Fitting a minibinder to a bacterial ATP-binding protein

An isoleucine near the N-terminus of the target, a bacterial ATP-binding protein, nestles among valines and a tyrosine from the first and third helices of a 72-residue minibinder.

Target sequence: FNLSRYLRYNIELKDDEQIDIKRELYQIKDYIAIEQARFGDKLTVIYDIDDDVSCVIPSLLIKPLVENAIVHGIQPCKGKGVVTIGINECGNRVRISVRDTGNGIDPAVVARVEADEMPGNKIGLLNVHHRVKLLYGEGLHIRNLTPGTEIAFYVPNNSTPQALTESLLS

Starting binder: SEEERRWARFVRLVYEMIDLVDRGLREEDRRRFKELADEASGVKDELKRLGNLHAVFVYNNQMGAIYRYFNQ

Here is the predicted structure of the unmutated complex.
Amino acid sequence: FNLSRYLRYNIELKDDEQIDIKRELYQIKDYIAIEQARFGDKLTVIYDIDDDVSCVIPSLLIKPLVENAIVHGIQPCKGKGVVTIGINECGNRVRISVRDTGNGIDPAVVARVEADEMPGNKIGLLNVHHRVKLLYGEGLHIRNLTPGTEIAFYVPNNSTPQALTESLLS
Amino acid sequence: SEEERRWARFVRLVYEMIDLVDRGLREEDRRRFKELADEASGVKDELKRLGNLHAVFVYNNQMGAIYRYFNQ
Repeated sequence: FNLSRYLRYNIELKDDEQIDIKRELYQIKDYIAIEQARFGDKLTVIYDIDDDVSCVIPSLLIKPLVENAIVHGIQPCKGKGVVTIGINECGNRVRISVRDTGNGIDPAVVARVEADEMPGNKIGLLNVHHRVKLLYGEGLHIRNLTPGTEIAFYVPNNSTPQALTESLLS
Repeated sequence: SEEERRWARFVRLVYEMIDLVDRGLREEDRRRFKELADEASGVKDELKRLGNLHAVFVYNNQMGAIYRYFNQ
């Protein structure tokens, strides 16, 4: 890992679709309204969002995780399912998580993510993993809850720069 | 424009910070690094006020990567 090359890439990255995380939530709520019309009472979505969270992220990092939870965690189940979207302060980072109460994630998919396998044409989760890893230095954290799955990643918050400069004081 | 001028200044400050990181962020460079970071934070805030969220993303992500690398 070459830190200097990564930092230069970061400043050269032009992405006009970067948004405040609260605006991403509004877009996700629109998507969820469509899925709730499709699934009716089978799908319940819970928002576990800290009130004070503010960070800017590229768009389309959270929505694929929500799609994964619905398509693979709720749709194949016979009963009612719950998807929980978490955005929570975690030290100098924000933890973004999507949890479902479905049948759990395919262990083969988890193994491919853990091996940092390059995404194919049809595996959106591997694409998100690589994108998050490129942007933030670590990829997706996947837990099989039995039942259900949690997928999470971390982004820096507004206190991260201060934490660095304070650690450098001497 | 005002945004373009401030973005150019922000980029220069960030590249100066990267140059110090390239040298390993040595003890003698840490005060300069903090001065650059403080100045860049101010320009980033002005860019945010002008609607440039990319500057916020770049600043926080860069500082996060440096923090994680040097605090392993």

Every structure and outcome here is computed, and none is measured in an assay. Each candidate mutates the binder and is compared with the working design, the best so far.

Problem. Val14 in helix 1 touches target Ile11. His54 in helix 3 hydrogen-bonds to target Gln18 and the Leu13 backbone. How would you characterise the impact of V14L with H54R on the bound state?

Solution. It is predicted to be stabilised, and both mutations are kept. Leu14 still touches target Ile11, while Arg54 hydrogen-bonds to the target backbone at Ile11 and Leu13. Fuller packing and arginine's reach may both help, but neither is tested alone.

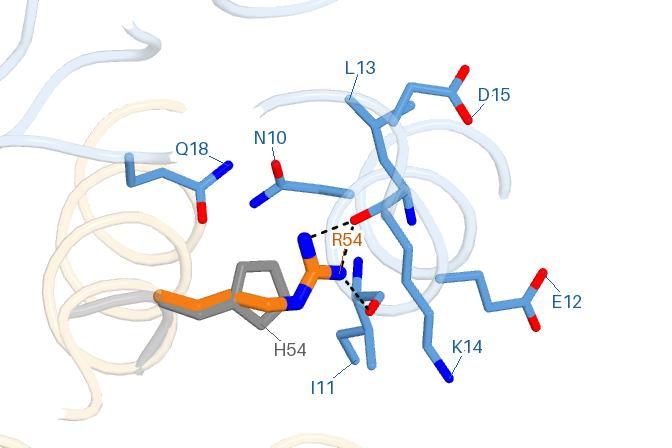
H54R, with the old side chain gray, the new one orange, and target residues including Ile11, Leu13 and Gln18 blue. In every panel, a dashed line is a polar contact in that particular model; the discussion ignores those that don't recur across predictions.

Problem. Phe33 in helix 2 rests against target Leu164 and Leu168. Categorise F33L: affinity-enhancing, affinity-reducing or affinity-neutral.

Solution. Strongly affinity-reducing, by prediction. The candidate cannot be placed reliably on the target; perhaps leucine is too small to replace the ring.

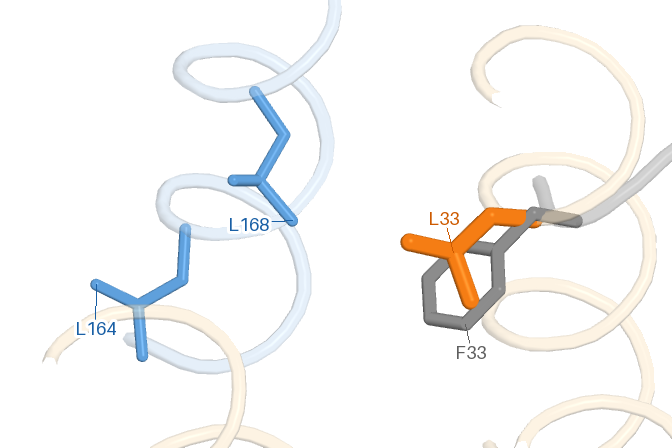
F33L beside target Leu164 and Leu168.

Problem. Asn71, at the end of helix 3, hydrogen-bonds to target Ser167. What happens to binding if we go with N71I?

Solution. Predicted binding improves, and N71I joins the working design. Ile71 lies against target Leu164 and Ser167, suggesting that nonpolar packing is worth more here than the hydrogen bond.

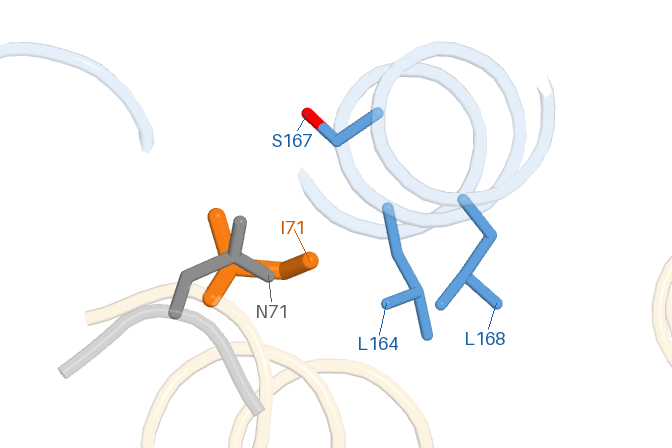
N71I beside target Leu164, Ser167 and Leu168.

Problem. Arg54 hydrogen-bonds to the target backbone at Ile11 and Leu13. Does R54V improve complementarity at the interface?

Solution. No, modelled binding worsens sharply, and no dependable complex emerges. Valine's short side chain cannot donate those hydrogen bonds, a likely cause.

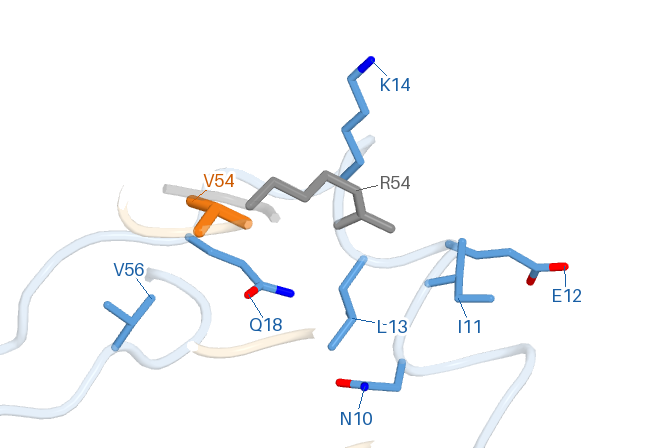
R54V near target Ile11, Leu13 and Gln18.

Problem. Gln62 in helix 3 touches target Leu7 and hydrogen-bonds to target Asn10. Your budget covers only variants that improve binding. Does Q62L qualify?

Solution. It doesn't; predicted binding is about flat, so Gln62 stays. Leu62 meets target Ile11, which may offset the lost hydrogen bond.

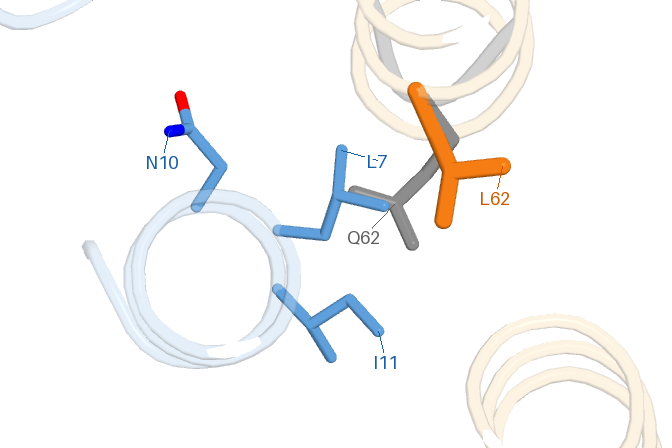
Q62L among target Leu7, Asn10 and Ile11.

Problem. In helix 2, Arg30 touches target Leu168 and hydrogen-bonds to its backbone, while Phe33 contacts target Leu164, Thr165 and Leu168. Would R30F with F33S disrupt binding?

Solution. Yes, severe disruption is predicted, leaving the binder's placement uncertain. Losing either the hydrogen bond or the ring at position 33 could be responsible.

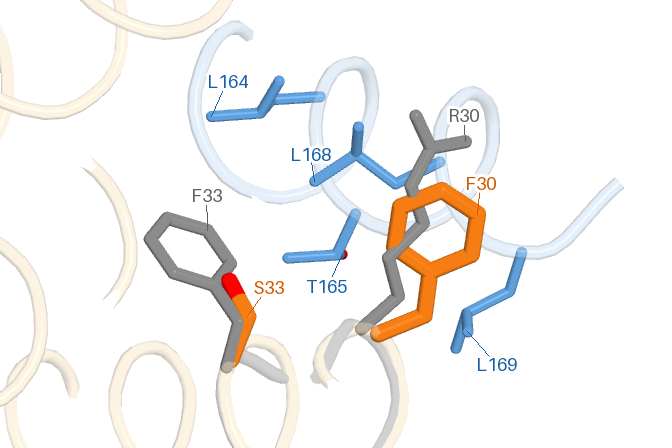
R30F and F33S laid onto the earlier pose, near target Leu164, Thr165 and Leu168.

Problem. Arg30 still holds the backbone of target Leu168. How does R30M alone affect the bound state?

Solution. It is greatly destabilised in the prediction, with no trustworthy arrangement. Methionine is long but donates no side-chain hydrogen bond, so arginine's charged tip probably matters in this pose.

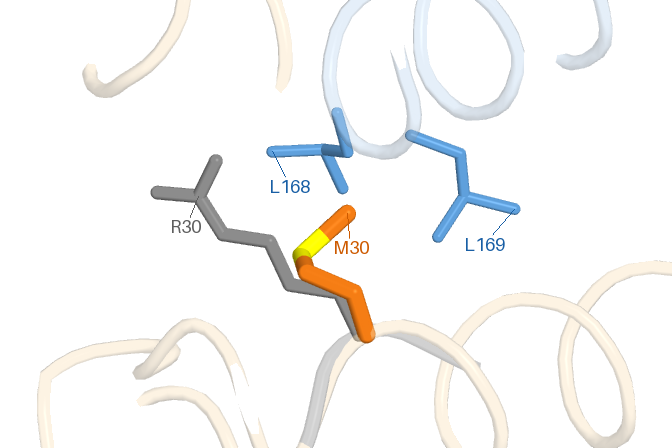
R30M laid onto the earlier pose, beside target Leu168 and Leu169.

Problem. Asn61, midway along helix 3, contacts target Tyr136. Is N61V affinity-enhancing, affinity-reducing or affinity-neutral?

Solution. It is predicted to be strongly affinity-enhancing and is carried forward. The binder shifts: Val61 sits among target Asn10, Gln27, Tyr31 and Lys63, Phe57 gains target Tyr31 and Leu60, and Leu25 and Arg30 leave target Leu168. A compact nonpolar residue plausibly suits this niche because it has no amide to strip of water.

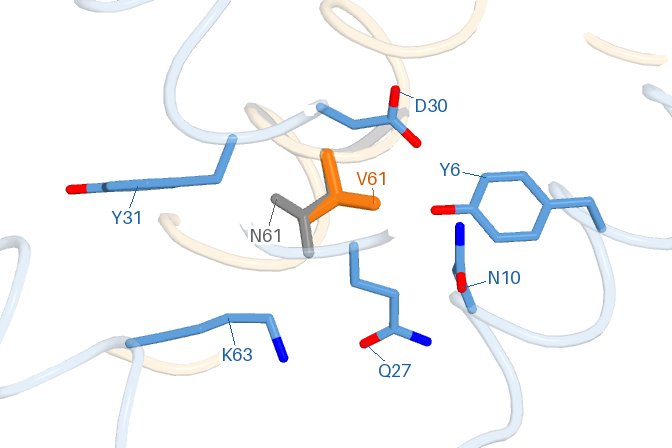
N61V, with the old binder laid onto the new pose, among target Asn10, Gln27, Tyr31 and Lys63.

Problem. Val11 in helix 1 leans on target Ile11. What happens to binding with V11N?

Solution. Modelled binding gets weaker. Asn11 only grazes target Ile11, and its polar amide is probably a poor partner for that hydrocarbon.

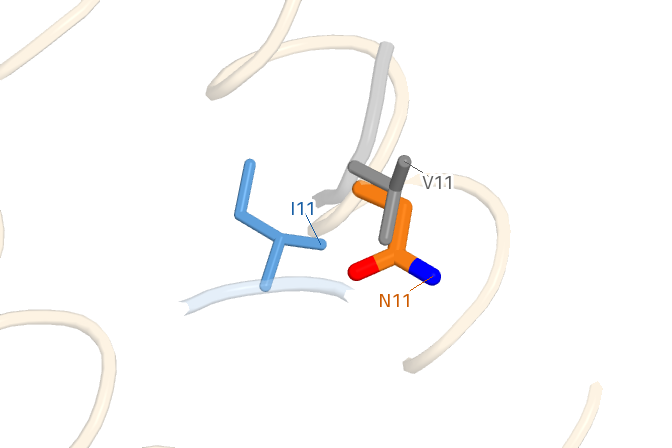
V11N beside target Ile11.

Problem. Gln62 touches target Leu7 and Ile11 and hydrogen-bonds to the former's backbone. Gly64, also in helix 3, scarcely reaches target Asp30, Ala33 and Ile34. Does Q62F with G64Y improve complementarity?

Solution. No, predicted binding is roughly unchanged, and neither is kept. Phe62 retains the packing, while Tyr64 hydrogen-bonds to target Arg93 in a shifted pose. Contact with target Leu168 returns as salt bridges to target Arg8 and Asp15 break, so gains and losses may cancel.

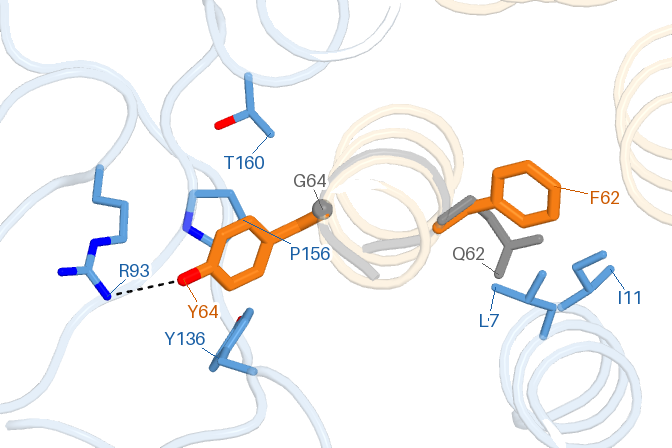
Q62F and G64Y, with the old binder laid onto the new pose, near target Leu7, Ile11, Arg93 and Tyr136.

Problem. Val21 in helix 1 touches target Leu3 and Leu7. If you can afford only improvements, does V21I qualify?

Solution. It doesn't; computed binding stays about level. Ile21 keeps target Leu3 but not Leu7, so the added bulk apparently buys nothing.

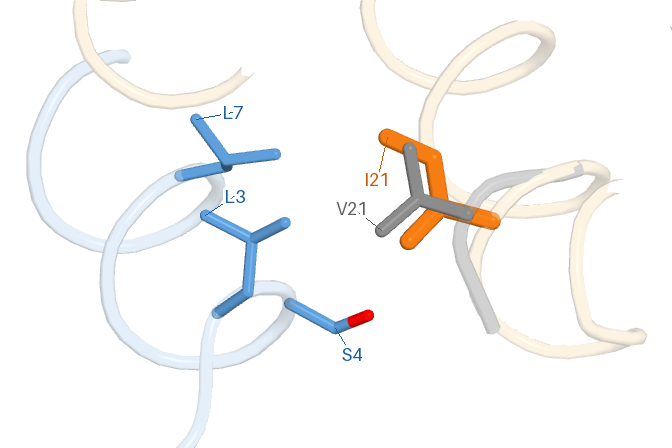
V21I near target Leu3, Ser4 and Leu7.

Problem. Gly42 in helix 2 has no consistent target partner, and Gly64 only brushes target Asp30, Ala33 and Ile34. Would G42E with G64Y disrupt binding?

Solution. Yes, predicted binding falls steeply. The binder shifts, Tyr64 again reaches target Arg93, and Phe57 loses target Tyr31 and Leu60. Glu42 finds no lasting partner. Since G64Y is tolerated alongside Q62F, the tyrosine alone cannot be assigned the blame.

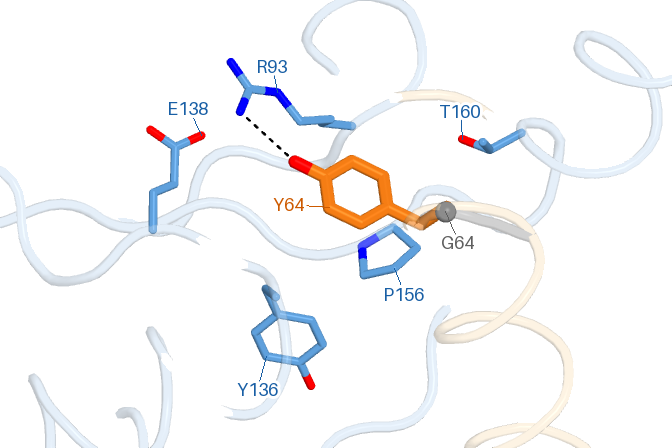
G64Y, with the old binder laid onto the new pose, near target Arg93, Tyr136 and Pro156.

Problem. In helix 1, Trp7 skims target Ile11, while Tyr15 lies on target Arg8 and Ile11 and hydrogen-bonds to target Glu12. What is the impact of W7L with Y15W on the bound state?

Solution. It is predicted to be heavily destabilised, with no reliable placement. Losing tyrosine's hydroxyl could contribute, but the mutations are not separated.

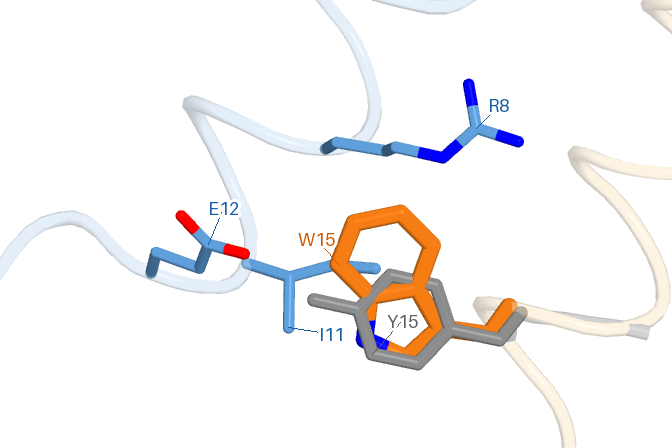
Y15W laid onto the earlier pose, near target Arg8, Ile11 and Glu12.

Problem. Tyr69, late in helix 3, touches target Phe1 and Leu3. Does Y69L enhance affinity, reduce it or leave it alone?

Solution. It greatly reduces predicted affinity. Leu69 keeps both partners, yet the binder shifts, parting Arg54 from target Asp15 and Phe57 from target Tyr31. The ring may steady the pose, though local contacts do not explain the loss.

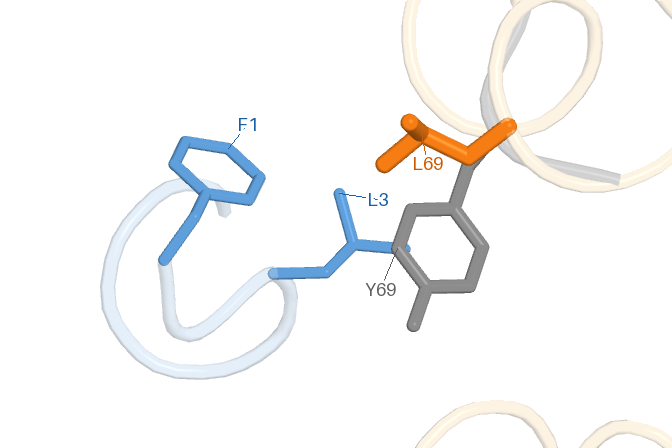
Y69L, with the old binder laid onto the new pose, beside target Phe1 and Leu3.

Problem. At opposite ends of helix 3, Leu53 contacts target Ile123 and Phe70 grazes target Leu3. What happens to binding with L53Y and F70L?

Solution. It gets much weaker in the prediction. Tyr53 meets target Val56 and Leu70 meets target Leu3, while Phe57 loses target Tyr31 and Gln62 loses its hydrogen bond. Either mutation might unsettle the helix's fit.

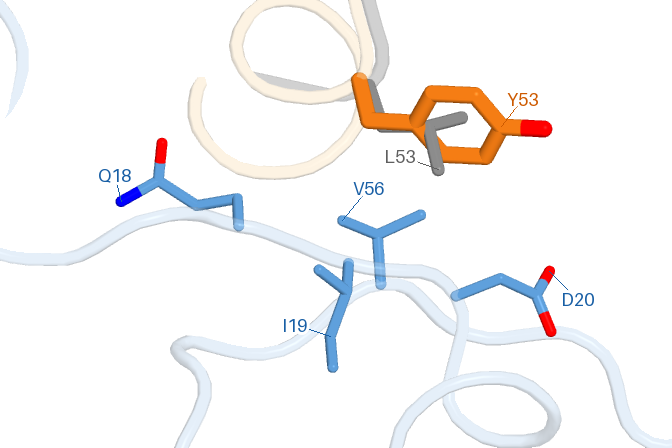
L53Y, with the old binder laid onto the new pose, near target Gln18, Ile19 and Val56.

Problem. Leu53 still rests on target Ile123. Does L53V improve complementarity?

Solution. No, modelled binding is essentially unchanged, and Leu53 stays. Val53 makes no persistent contact, suggesting that touching target Ile123 adds little.

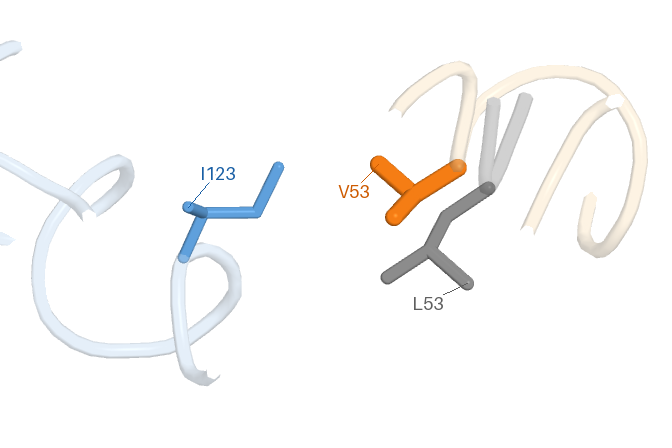
L53V near target Ile123.

Problem. In helix 3, Ala65 touches target Tyr6 and Asp30, and Ile66 touches target Leu7. Does A65F with I66V earn a place in a budget reserved for improvements?

Solution. It doesn't; predicted binding drops sharply. In a shifted pose, Phe65 reaches target Tyr136 and Gly137, and Val66 moves to target Leu164. The ring may not fit alanine's space, although trimming Ile66 could also matter.

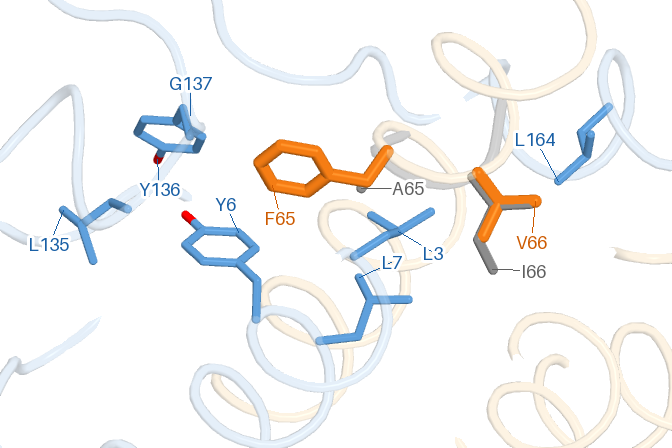
A65F and I66V, with the old binder laid onto the new pose, near target Tyr6, Leu7, Tyr136 and Leu164.

The best design carries V14L, H54R, N61V and N71I, and is predicted to bind far better than the start, with a confidently modelled interface.

Final binder: SEEERRWARFVRLLYEMIDLVDRGLREEDRRRFKELADEASGVKDELKRLGNLRAVFVYNVQMGAIYRYFIQ

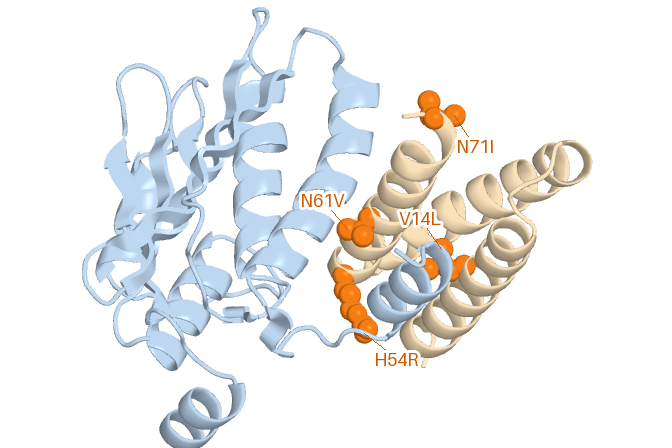
The final complex, with the target pale blue, the binder pale orange and the changed side chains as orange spheres.

The predictions favor nonpolar cover for target Leu3, Leu7 and Ile11, supplied by binder Val11, Leu14, Tyr15, Ile18, Val21, Val58 and Ile66. Alongside, binder Asp19 and Asp22 pair with target Arg8. In helix 3 they favor arginine at 54, reaching the target's backbone and Asp15; compact, nonpolar valine at 61, joining Phe57 against target Tyr31; and tyrosine over leucine at 69.

They disfavor polar asparagine at binder position 11, short valine at 54 and, less certainly, bulk at 65. Binder Arg30, Phe33 and Ile71 matter in the earlier pose but are not retested in the final one. Positions 21 and 53 tolerate conservative swaps without gain, as does position 62 with leucine in the earlier pose. Because a mutation can keep its own contacts yet move the whole binder, each is best judged across the entire interface.